# Designing a minibinder against an olfactomedin-like domain

The binder covers an exposed strand near the C-terminus of its target, the tail that follows, and a largely hydrophobic patch alongside. The target is an olfactomedin-like domain-containing protein from Euteleostomi, and the binder is an 80-residue minibinder. All structures and outcomes here are computed predictions, plausible but unverified by measurement.

Target sequence: MRLSEIHMYMATIYVWYMDGYHNNRFVREYKSMADFMTTDNFTSHRLPHPWSGTGQVVYNGSIYFNKFQSHVIIKFDFKTSAISKSRQLDNAGFNNMYHYAWGGHSDIDLMVDEGGLWAVYATNQNAGNIVISKLNPSTLQIIKSWTTNHPKRSAGEAFMICGTLYVTNGYSGGTKVYYAYSTNSSTYEYIDIAFQNKYSHISMLDYNPRDRALYAWNNGHQVLYNVTLFHVISSQEL

Starting binder: SVQFIIIILPDGEIIHYLYDFDDEDKKGKKRKYTLKNGSKVILYRKKDSDSLYVIIIDPNGKKQYYEITKDGEIYQRKKS

Modelled complex:
């Protein structure tokens, strides 16, 4: 399936294309979605190691990815074309031990929100349920971890917005967000948010906090959902 | 124009709402939430506006009024 073979990290202008969930180490940088859709005009970046899964993220001039067949996270700086940091994500499953429902070596999913860099994975210690870790983007050290009771293998996809992890139903079930875990309160809730299925089902969901946009790929079409963050001021402070 | 609206309350509770500002079927309708601390949040759409209106009622009954425009701008309002 296209989602299981392709990861695209999208911003307002740039598209970062990574073909497949394994056996590749070349990242294509396109200056726009138009260039991606209609041209071969891209900059190719060769990574020193292949990646696993589709949970790569580009953040502040670096790509963060799970090194193939390991629980190692690599920070690669595009400007220097070198690894700036490499660190083992202790106890994280890898090699399809705790994949998302679609498989594809999706054990370790990296993502960015307003709070920075996150890893979403699972451990034997947490019985194969999702663990959320906030990472220092410079050192890759775990700042804090949250253990959930949601099985990772039952999740379709996940994305982080403003400290809340949103989890979609299984791969075959499409695009319903049904579970939300707040790292701010360390609590979860079941919710019912169905994303429109205009071109069949959504095959990719990525949040970009700089754009405040949730990007989706729906059967060859880009769909964008703007995100509005509304921090309510206490009535006592008014 | 579809917005994923996330309302973060002072106590850390969060409301998640995917809203289509072009959906004419939503005009004149309300959506209500009751929070763990007894606060209430009311989301509603006026028939003659493109905005989403928000009423936040604290546990003591004090009300705050907001408007979220279709481009994602948030304004504090007096009672509408």
């Amino acid at each position: 399936m296209r989602l299981s073979e392709i990861h695209m990290y999208m911003a307002t202008i740039y598209v970062w294309y990574m073909d497949g969930y394994h056996n590749n180490r070349f990242v294509r940088e396109y200056k726009s979605m138009a260039d991606f859709m209609t041209t071969d005009n891209f900059t190719s970046h060769r990574l020193p190691h292949p990646w696993s899964g589709t949970g790569q993220v580009v953040y502040n001039g670096s790509i963060y990815f799970n090194k193939f067949q390991s629980h190692v996270i690599i920070k690669f700086d595009f400007k220097t074309s070198a690894i700036s940091k490499s660190r083992q994500l202790d106890n994280a499953g890898f090699n399809n031990m705790y994949h998302y429902a679609w498989g594809g070596h999706s054990d370790i999913d990296l993502m960015v929100d307003e709070g920075g860099l996150w890893a979403v994975y699972a451990t034997n210690q947490n019985a194969g349920n999702i663990v959320i870790s906030k990472l220092n983007p410079s050192t890759l050290q775990i700042i804090k971890s949250w253990t959930t009771n949601h099985p990772k293998r039952s999740a379709g996809e996940a994305f982080m917005i403003c400290g809340t992890l949103y989890v979609t139903n299984g791969y075959s079930g499409g695009t319903k967000v049904y579970y939300a875990y707040s790292t701010n309160s360390s609590t979860y809730e079941y919710i019912d948010i169905a994303f429109q299925n205009k071109y069949s089902h959504i095959s990719m969901l990525d949040y970009n906090p700089r754009d405040r946009a949730l990007y989706a790929w729906n059967n060859g079409h880009q769909v964008l959902y703007n995100v509005t963050l509304f921090h309510v001021i206490s009535s006592q402070e008014l | 124009s579809v917005q994923f609206i996330i309302i973060i309350l002072p106590d850390g509770e969060i409301i998640h709402y995917l809203y289509d500002f072009d959906d004419e079927d939503k005009k004149g309708k309300k959506r209500k939430y009751t929070l763990k601390n007894g606060s209430k949040v009311i989301l509603y759409r006026k028939k003659d506006s493109d905005s989403l209106y928000v009423i936040i009622i604290d546990p003591n009954g004090k009300k705050q009024y907001y408007e979220i425009t279709k481009d994602g701008e948030i304004y504090q309002r007096k009672k509408s």

The binder's first strand pairs with the target through backbone hydrogen bonds, from binder Phe4, Ile6 and Ile8 to target Asn226, Thr228, Phe230 and Val232. Its second strand lies over the neighbouring patch, while later strands meet target Phe230 and the tail. Throughout, residues numbered above 80 belong to the target and the rest to the binder.

Each trial mutates the parent sequence, meaning the best design so far.

## Trial 1

Problem: Asp58, on the fifth strand, hydrogen-bonds to target Ser235, and Gly72, on the seventh, grazes Thr228. Do D58M and G72A improve complementarity at the interface?

Solution: No, predicted binding worsens greatly, and the parent sequence stays. The mutant has no reliable placement on the target. Losing the hydrogen bond or crowding the glycine site could be responsible, but the two cannot be separated.

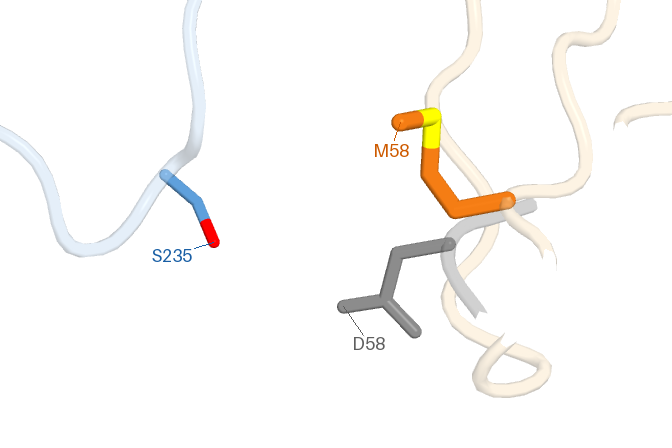
D58M beside target Ser235, with the old side chain gray, the new one orange and the target blue. Only one of the repeated predictions is pictured each time, with dashes for its possible hydrogen bonds; only those that persist from model to model count as bonds in the text.

## Trial 2

Problem: Ile8, on the first strand, rests against target His231 and pairs with the backbone of Phe230 and Val232. Does I8V strengthen the binder's hold?

Solution: No, modelled binding gets much weaker, so Ile8 stays. No convincing bound arrangement emerges. Valine is only one carbon smaller, which suggests that this position depends on side-chain reach.

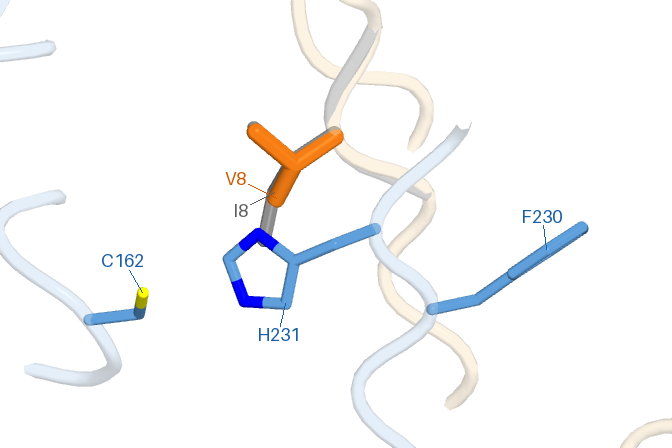
I8V with target Cys162, Phe230 and His231.

## Trial 3

Problem: Ile6 packs against target Ile161, Tyr166 and Leu229, while Ile8, on the same face of the strand, meets His231. What do I6M and I8L do to affinity?

Solution: They reduce predicted affinity and are dropped. Met6 keeps the same partners and Leu8 adds Leu229, but elsewhere Phe4 loses Val227, Ile56 loses Phe230, and Asp58 loses its bond to Ser235. Replacing β-branched residues, which suit strands, may shift how the binder sits.

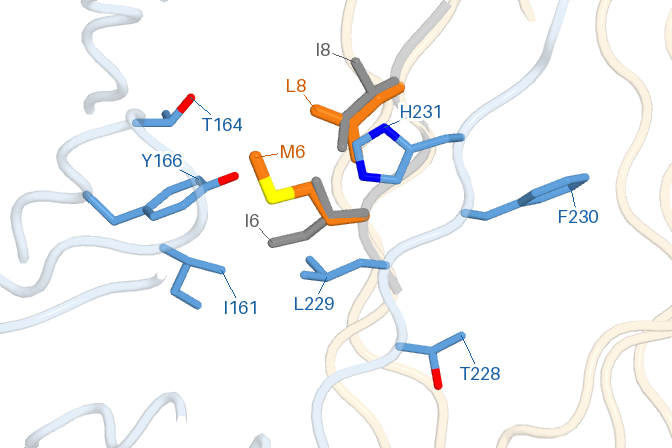
I6M and I8L among target residues including Ile161, Tyr166, Leu229 and His231.

## Trial 4

Problem: On the second strand, His16 hydrogen-bonds to target Tyr166 and Glu189 and touches Ile191, while Leu18 covers Ile193 and Phe195. Is binding worse or better with H16G and L18W?

Solution: Far worse in the prediction, and neither is kept. The binder's position becomes uncertain. Glycine removes the histidine's interactions and tends to loosen strands, and tryptophan may be too bulky, so either could be at fault.

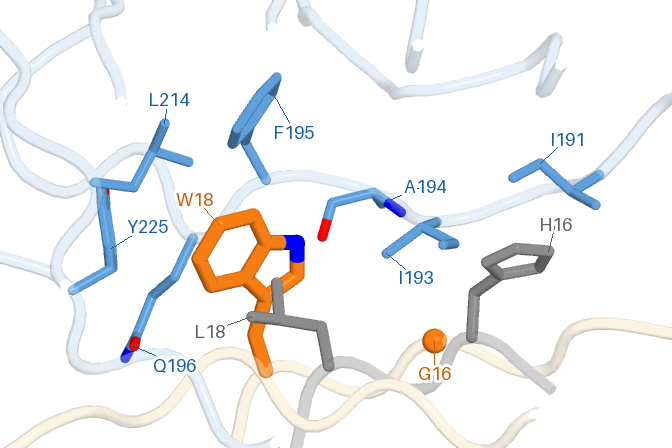
H16G and L18W near target Ile191, Ile193, Phe195 and Tyr225.

## Trial 5

Problem: Val2 touches target Tyr225, and Tyr66, on the sixth strand, lies against Phe230. V2I with Y66V: keep or toss?

Solution: Toss; computed binding worsens sharply. Both new residues retain those partners, though Gln64 loses target Leu238. Valine may cover Phe230 less fully than an aromatic ring does, but the contacts hardly explain so large a drop.

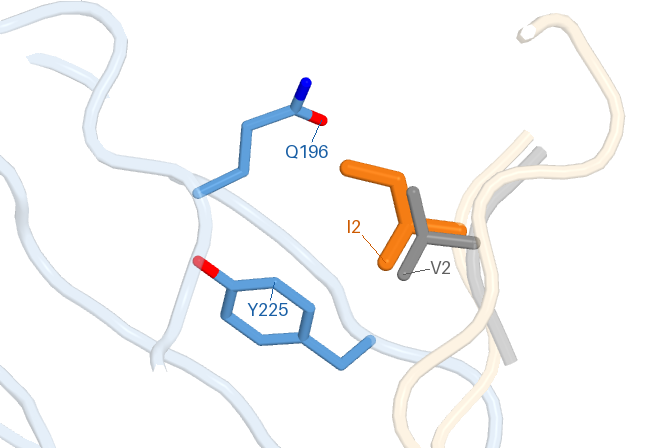
V2I with target Gln196 and Tyr225.

## Trial 6

Problem: Ile14, on the second strand, only brushes target Thr164, Tyr166, Ser182 and Glu189. Does I14A improve the fit?

Solution: No, predicted binding is essentially unchanged, and the parent sequence stands. Ala14 just reaches Glu189, and Leu9 loses its contact with target Val232. The larger side chain probably contributes little at this fringe of the interface.

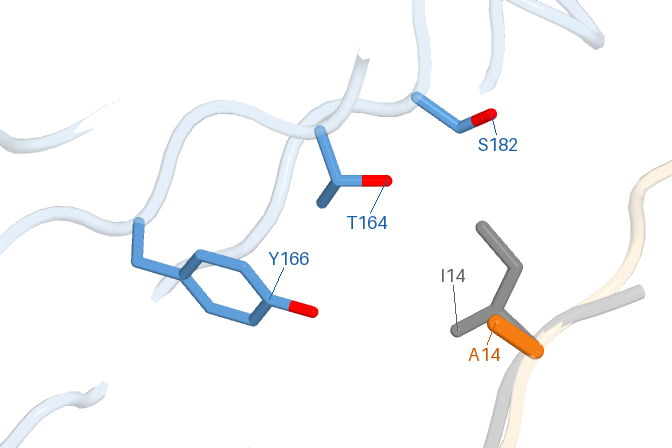
I14A with target Thr164, Tyr166 and Ser182.

## Trial 7

Problem: Ile8 offers target His231 a nonpolar surface. Does I8E strengthen the hold on the target?

Solution: No, binding is predicted to weaken, and the mutation is discarded. Glu8 preserves the backbone pairing and adds a hydrogen bond to His231, while Ile56 loses target Phe230. The new bond probably fails to repay the cost of drawing a charged group partly out of water.

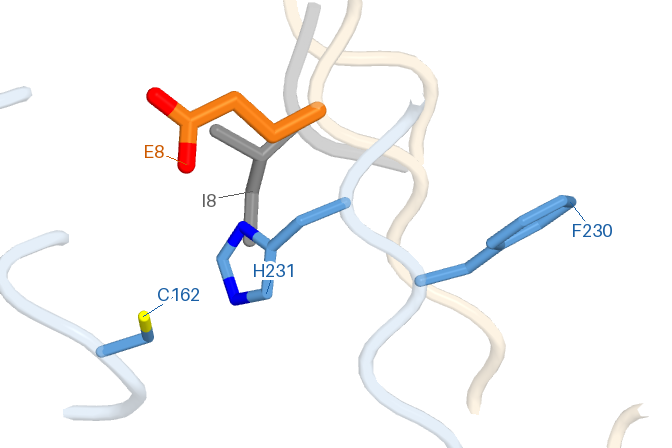
I8E with target Cys162, Phe230 and His231.

## Trial 8

Problem: Phe4, on the first strand, nestles among target Ile161, Tyr166, Ile193 and Val227. What does F4I do to affinity?

Solution: It leaves expected affinity about the same and is not adopted. Ile4 keeps the backbone pairing and Val227, but trades its other partners for Phe195 and Tyr225. Nearby, Ile5 gains Thr228 and His16 gains Ile193, while Leu18 loses Phe195. This repacking seems to balance out.

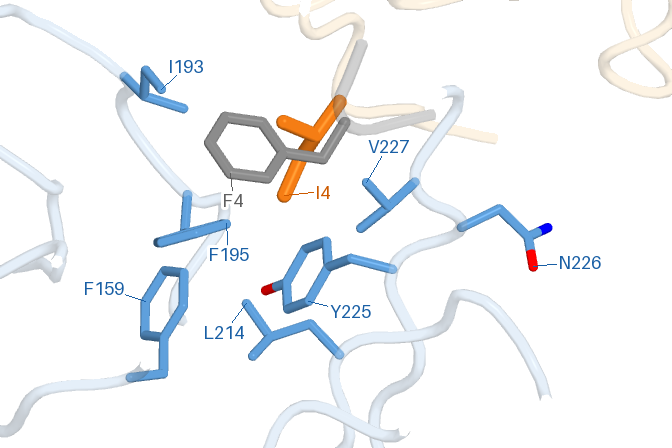
F4I among target residues including Ile193, Phe195, Tyr225 and Val227.

## Trial 9

Problem: The Phe4 ring spans the patch from target Ile161 and Tyr166 to Ile193 and Val227. Is binding worse or better with F4L?

Solution: Neither; modelled binding is about the same, so Phe4 remains. Leu4 packs only against Ile193 and Val227. Ile6 loses Tyr166, and His16 gains Ile193 but gives up its bond to Glu189. The patch apparently accepts several hydrophobic shapes.

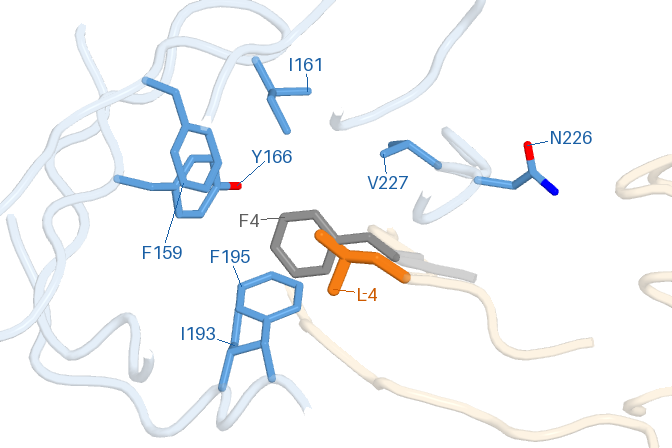
F4L among target residues including Ile161, Tyr166, Ile193 and Val227.

## Trial 10

Problem: Leu9 ends the first strand against target Val232, and Asp58 hydrogen-bonds to Ser235. L9S with D58Q: keep or toss?

Solution: Toss; predicted binding is much worse. The complex is too uncertain for its contacts to be read. Serine offers little hydrophobic surface, and glutamine changes the aspartate's length and charge, so either might loosen the grip on the target's tail.

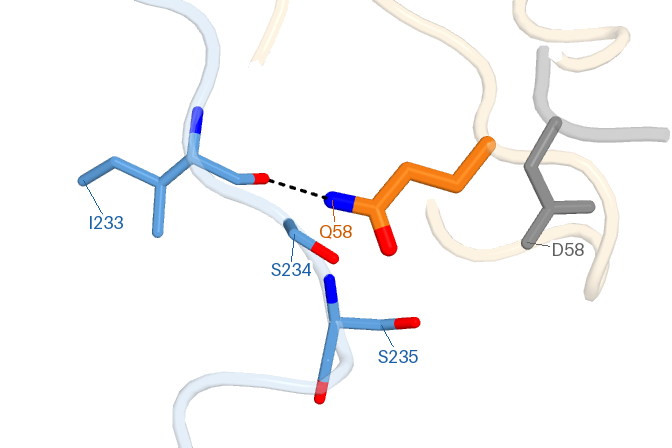
D58Q with target Ile233, Ser234 and Ser235.

## Trial 11

Problem: Val2 contacts target Tyr225, and Ile56, on the fifth strand, touches Phe230 and Val232. Do V2I and I56V improve complementarity?

Solution: No, computed binding hardly moves, and the parent sequence stays. Ile2 switches to target Gln196, and Val56 retains only Val232. Since V2I is tolerated here, Y66V becomes the likelier cause of the loss in trial 5, although it is not tested alone.

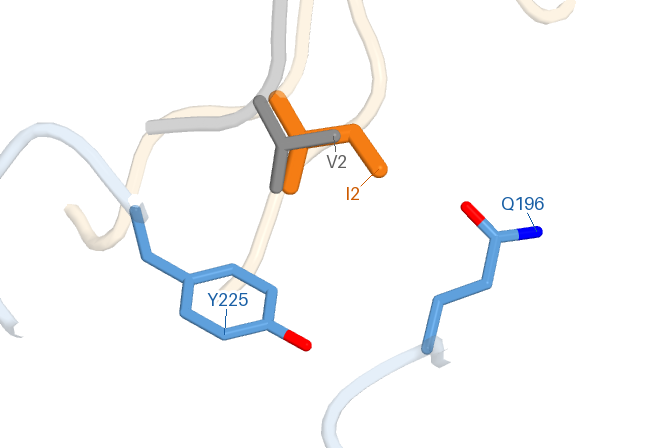
V2I beside target Gln196 and Tyr225.

## Trial 12

Problem: Phe4 sits against target Ile161, Tyr166, Ile193 and Val227. Does F4Y, which adds a hydroxyl, strengthen the hold?

Solution: No, predicted binding gets far weaker, and Phe4 is retained. No dependable binding geometry appears. Given that isoleucine and leucine are tolerated, the likely trouble is a polar tip extending into a hydrophobic site without room or a partner for it.

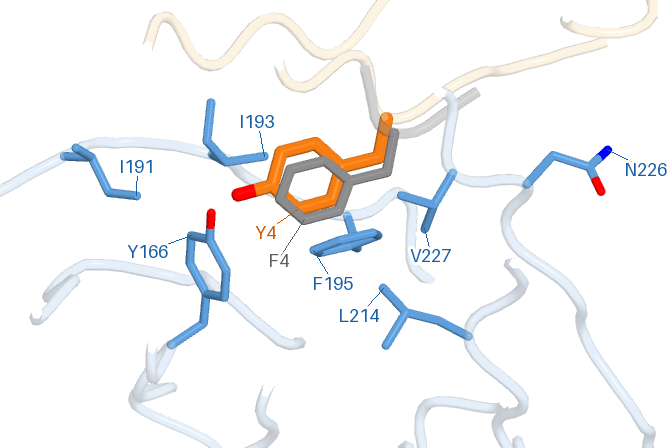
F4Y among target residues including Tyr166, Ile193, Phe195 and Val227.

## Trial 13

Problem: Gln3, on the opposite face of the strand from Phe4, hydrogen-bonds to target Thr228. What does Q3R do to affinity?

Solution: It raises predicted affinity greatly, and this mutant becomes the parent sequence. Arg3 keeps the bond to Thr228 and also packs against Asn226. Its long side chain probably lies along the target strand, reinforcing the backbone pairing.

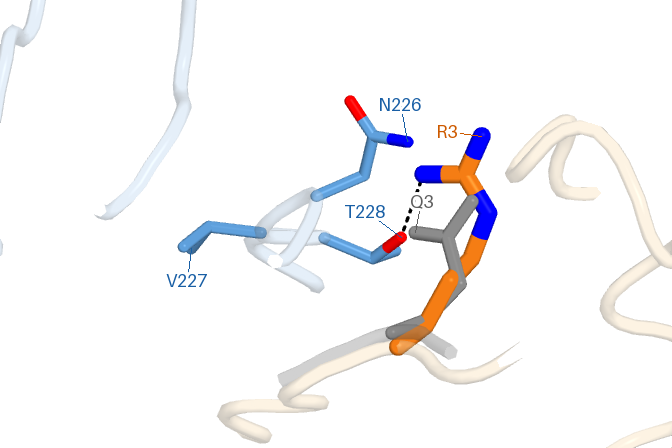
Q3R with target Asn226, Val227 and Thr228.

## Trial 14

Problem: Arg3 now rests on target Asn226 and bonds to Thr228. Is binding worse or better with R3K?

Solution: Much worse, as modelled, so Arg3 stays. Lys3 makes only glancing contact with either residue. Positive charge alone appears insufficient: arginine and glutamine both end in flat hydrogen-bonding groups, which may engage Thr228 better than lysine's amine.

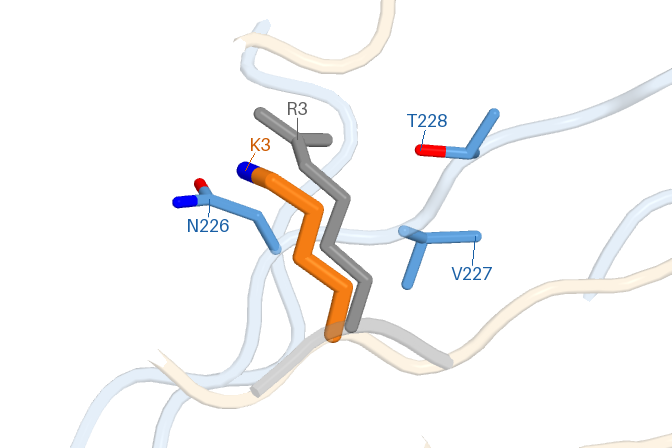
R3K with target Asn226, Val227 and Thr228.

## Trial 15

Problem: Ile8 touches target His231. Gln64, on the sixth strand, bonds to the backbone of Ile233 and contacts Ser235 and Leu238. I8F with Q64R: keep or toss?

Solution: Keep; predicted binding improves, and both join Arg3 in the parent sequence. Phe8 reaches Cys162 and Leu229 as well as His231. Arg64 holds Ile233 and Ser235 but loses Leu238, and Phe4 loses Val227. Fuller packing by the new ring is a plausible reason, though neither mutation can be credited alone.

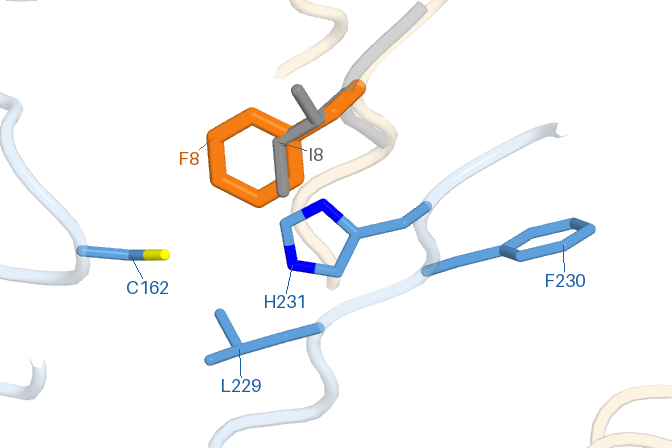
I8F with target Cys162, Leu229, Phe230 and His231.

## Trial 16

Problem: Leu18 covers target Ile193 and Phe195, while Val54, on the fifth strand, now only skims Phe230. Do L18H and V54I improve complementarity?

Solution: No, computed binding worsens, and both are dropped. His18 exchanges hydrophobic packing for a bond to the backbone of Ala194, and Ile54 packs against Phe230. Arg3 and Ile68 gain packing with Thr228. Phe4 regains Val227 but loses Tyr166 and Phe195, and His16 loses its bond to Glu189. Disruption of the hydrophobic patch may outweigh the gains.

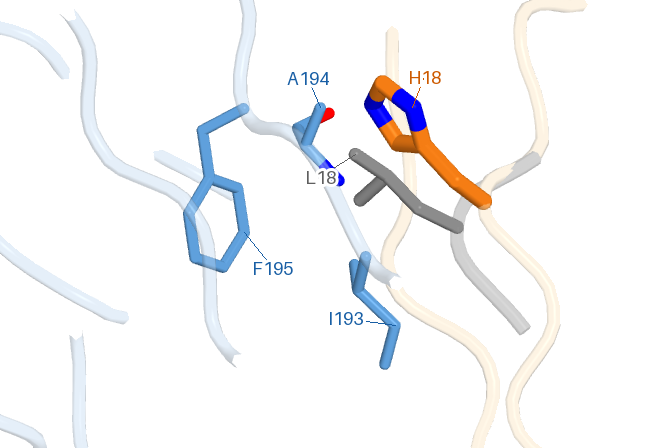
L18H with target Ile193, Ala194 and Phe195.

## Trial 17

Problem: In the current parent sequence, Phe4 contacts target Ile161, Tyr166, Ile193 and Phe195. Does F4L strengthen the hold in this setting?

Solution: No, predicted binding stays roughly level, and Phe4 remains. Leu4 keeps the backbone pairing but packs only against Ile193. Ile6 again loses Tyr166 and His16 its bond to Glu189, while Arg3 gains packing with Thr228. As in trial 9, a smaller nonpolar residue seems sufficient.

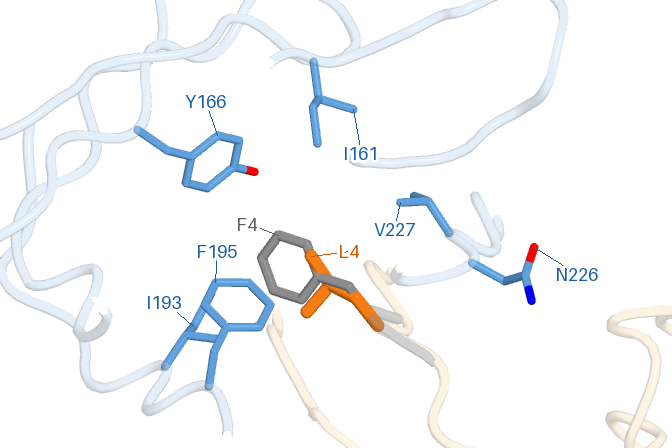
F4L among target residues including Ile161, Tyr166, Ile193 and Phe195.

## Trial 18

Problem: Phe8 lies against target Cys162, Leu229 and His231, and Asp58 bonds to Ser235. What do F8L and D58E do to affinity?

Solution: They leave predicted affinity about the same and are not carried forward. Leu8 retains Cys162 and His231, Glu58 still bonds to Ser235, and Phe4 regains Val227. Each replacement probably preserves the chemistry its site needs.

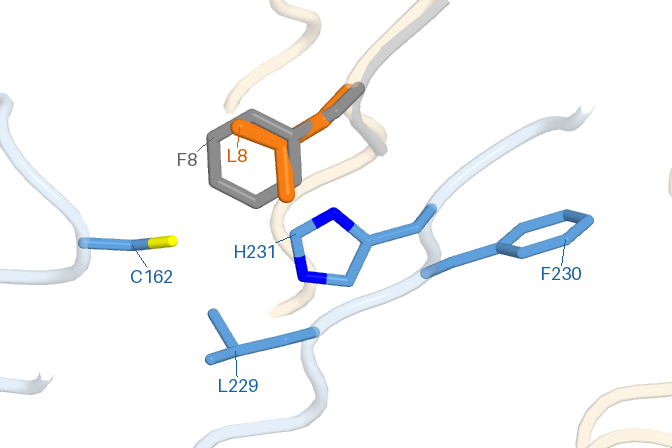
F8L with target Cys162, Leu229, Phe230 and His231.

## The resulting design

The best design carries Q3R, I8F and Q64R. Its predicted binding is far better than that of the starting binder, and its interface is modelled with confidence.

Final binder: SVRFIIIFLPDGEIIHYLYDFDDEDKKGKKRKYTLKNGSKVILYRKKDSDSLYVIIIDPNGKKRYYEITKDGEIYQRKKS

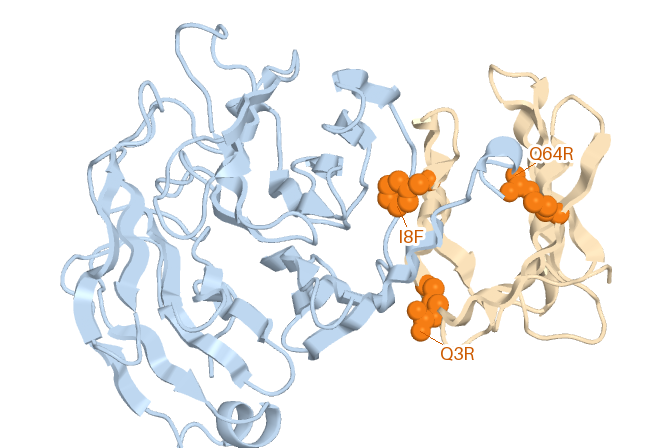
The whole final complex, with the target pale blue, the binder pale orange and the side chains that differ from the start as orange spheres.

## What this target wants

The predictions favor a binder strand paired with the target backbone from Asn226 to Val232, with hydrophobic side chains at binder positions 4, 6 and 8. Position 4 accepts phenylalanine, leucine or isoleucine, and position 6 retains isoleucine. Position 8 does well with phenylalanine or leucine, at least alongside Arg64, which bonds to the backbone of target Ile233. On the strand's other face, arginine at position 3 gives the clearest single gain, engaging target Asn226 and Thr228.

Around this strand, the favored designs keep His16 against target Tyr166, Leu18 on the Ile193 patch, Tyr66 against Phe230, and an acidic residue at position 58 for Ser235. These preferences rest on paired mutations and are less certain.

The predictions argue against lysine at position 3, tyrosine at position 4, and valine or glutamate at position 8. They also caution against making a hydrophobic contact residue polar, even when it gains a hydrogen bond.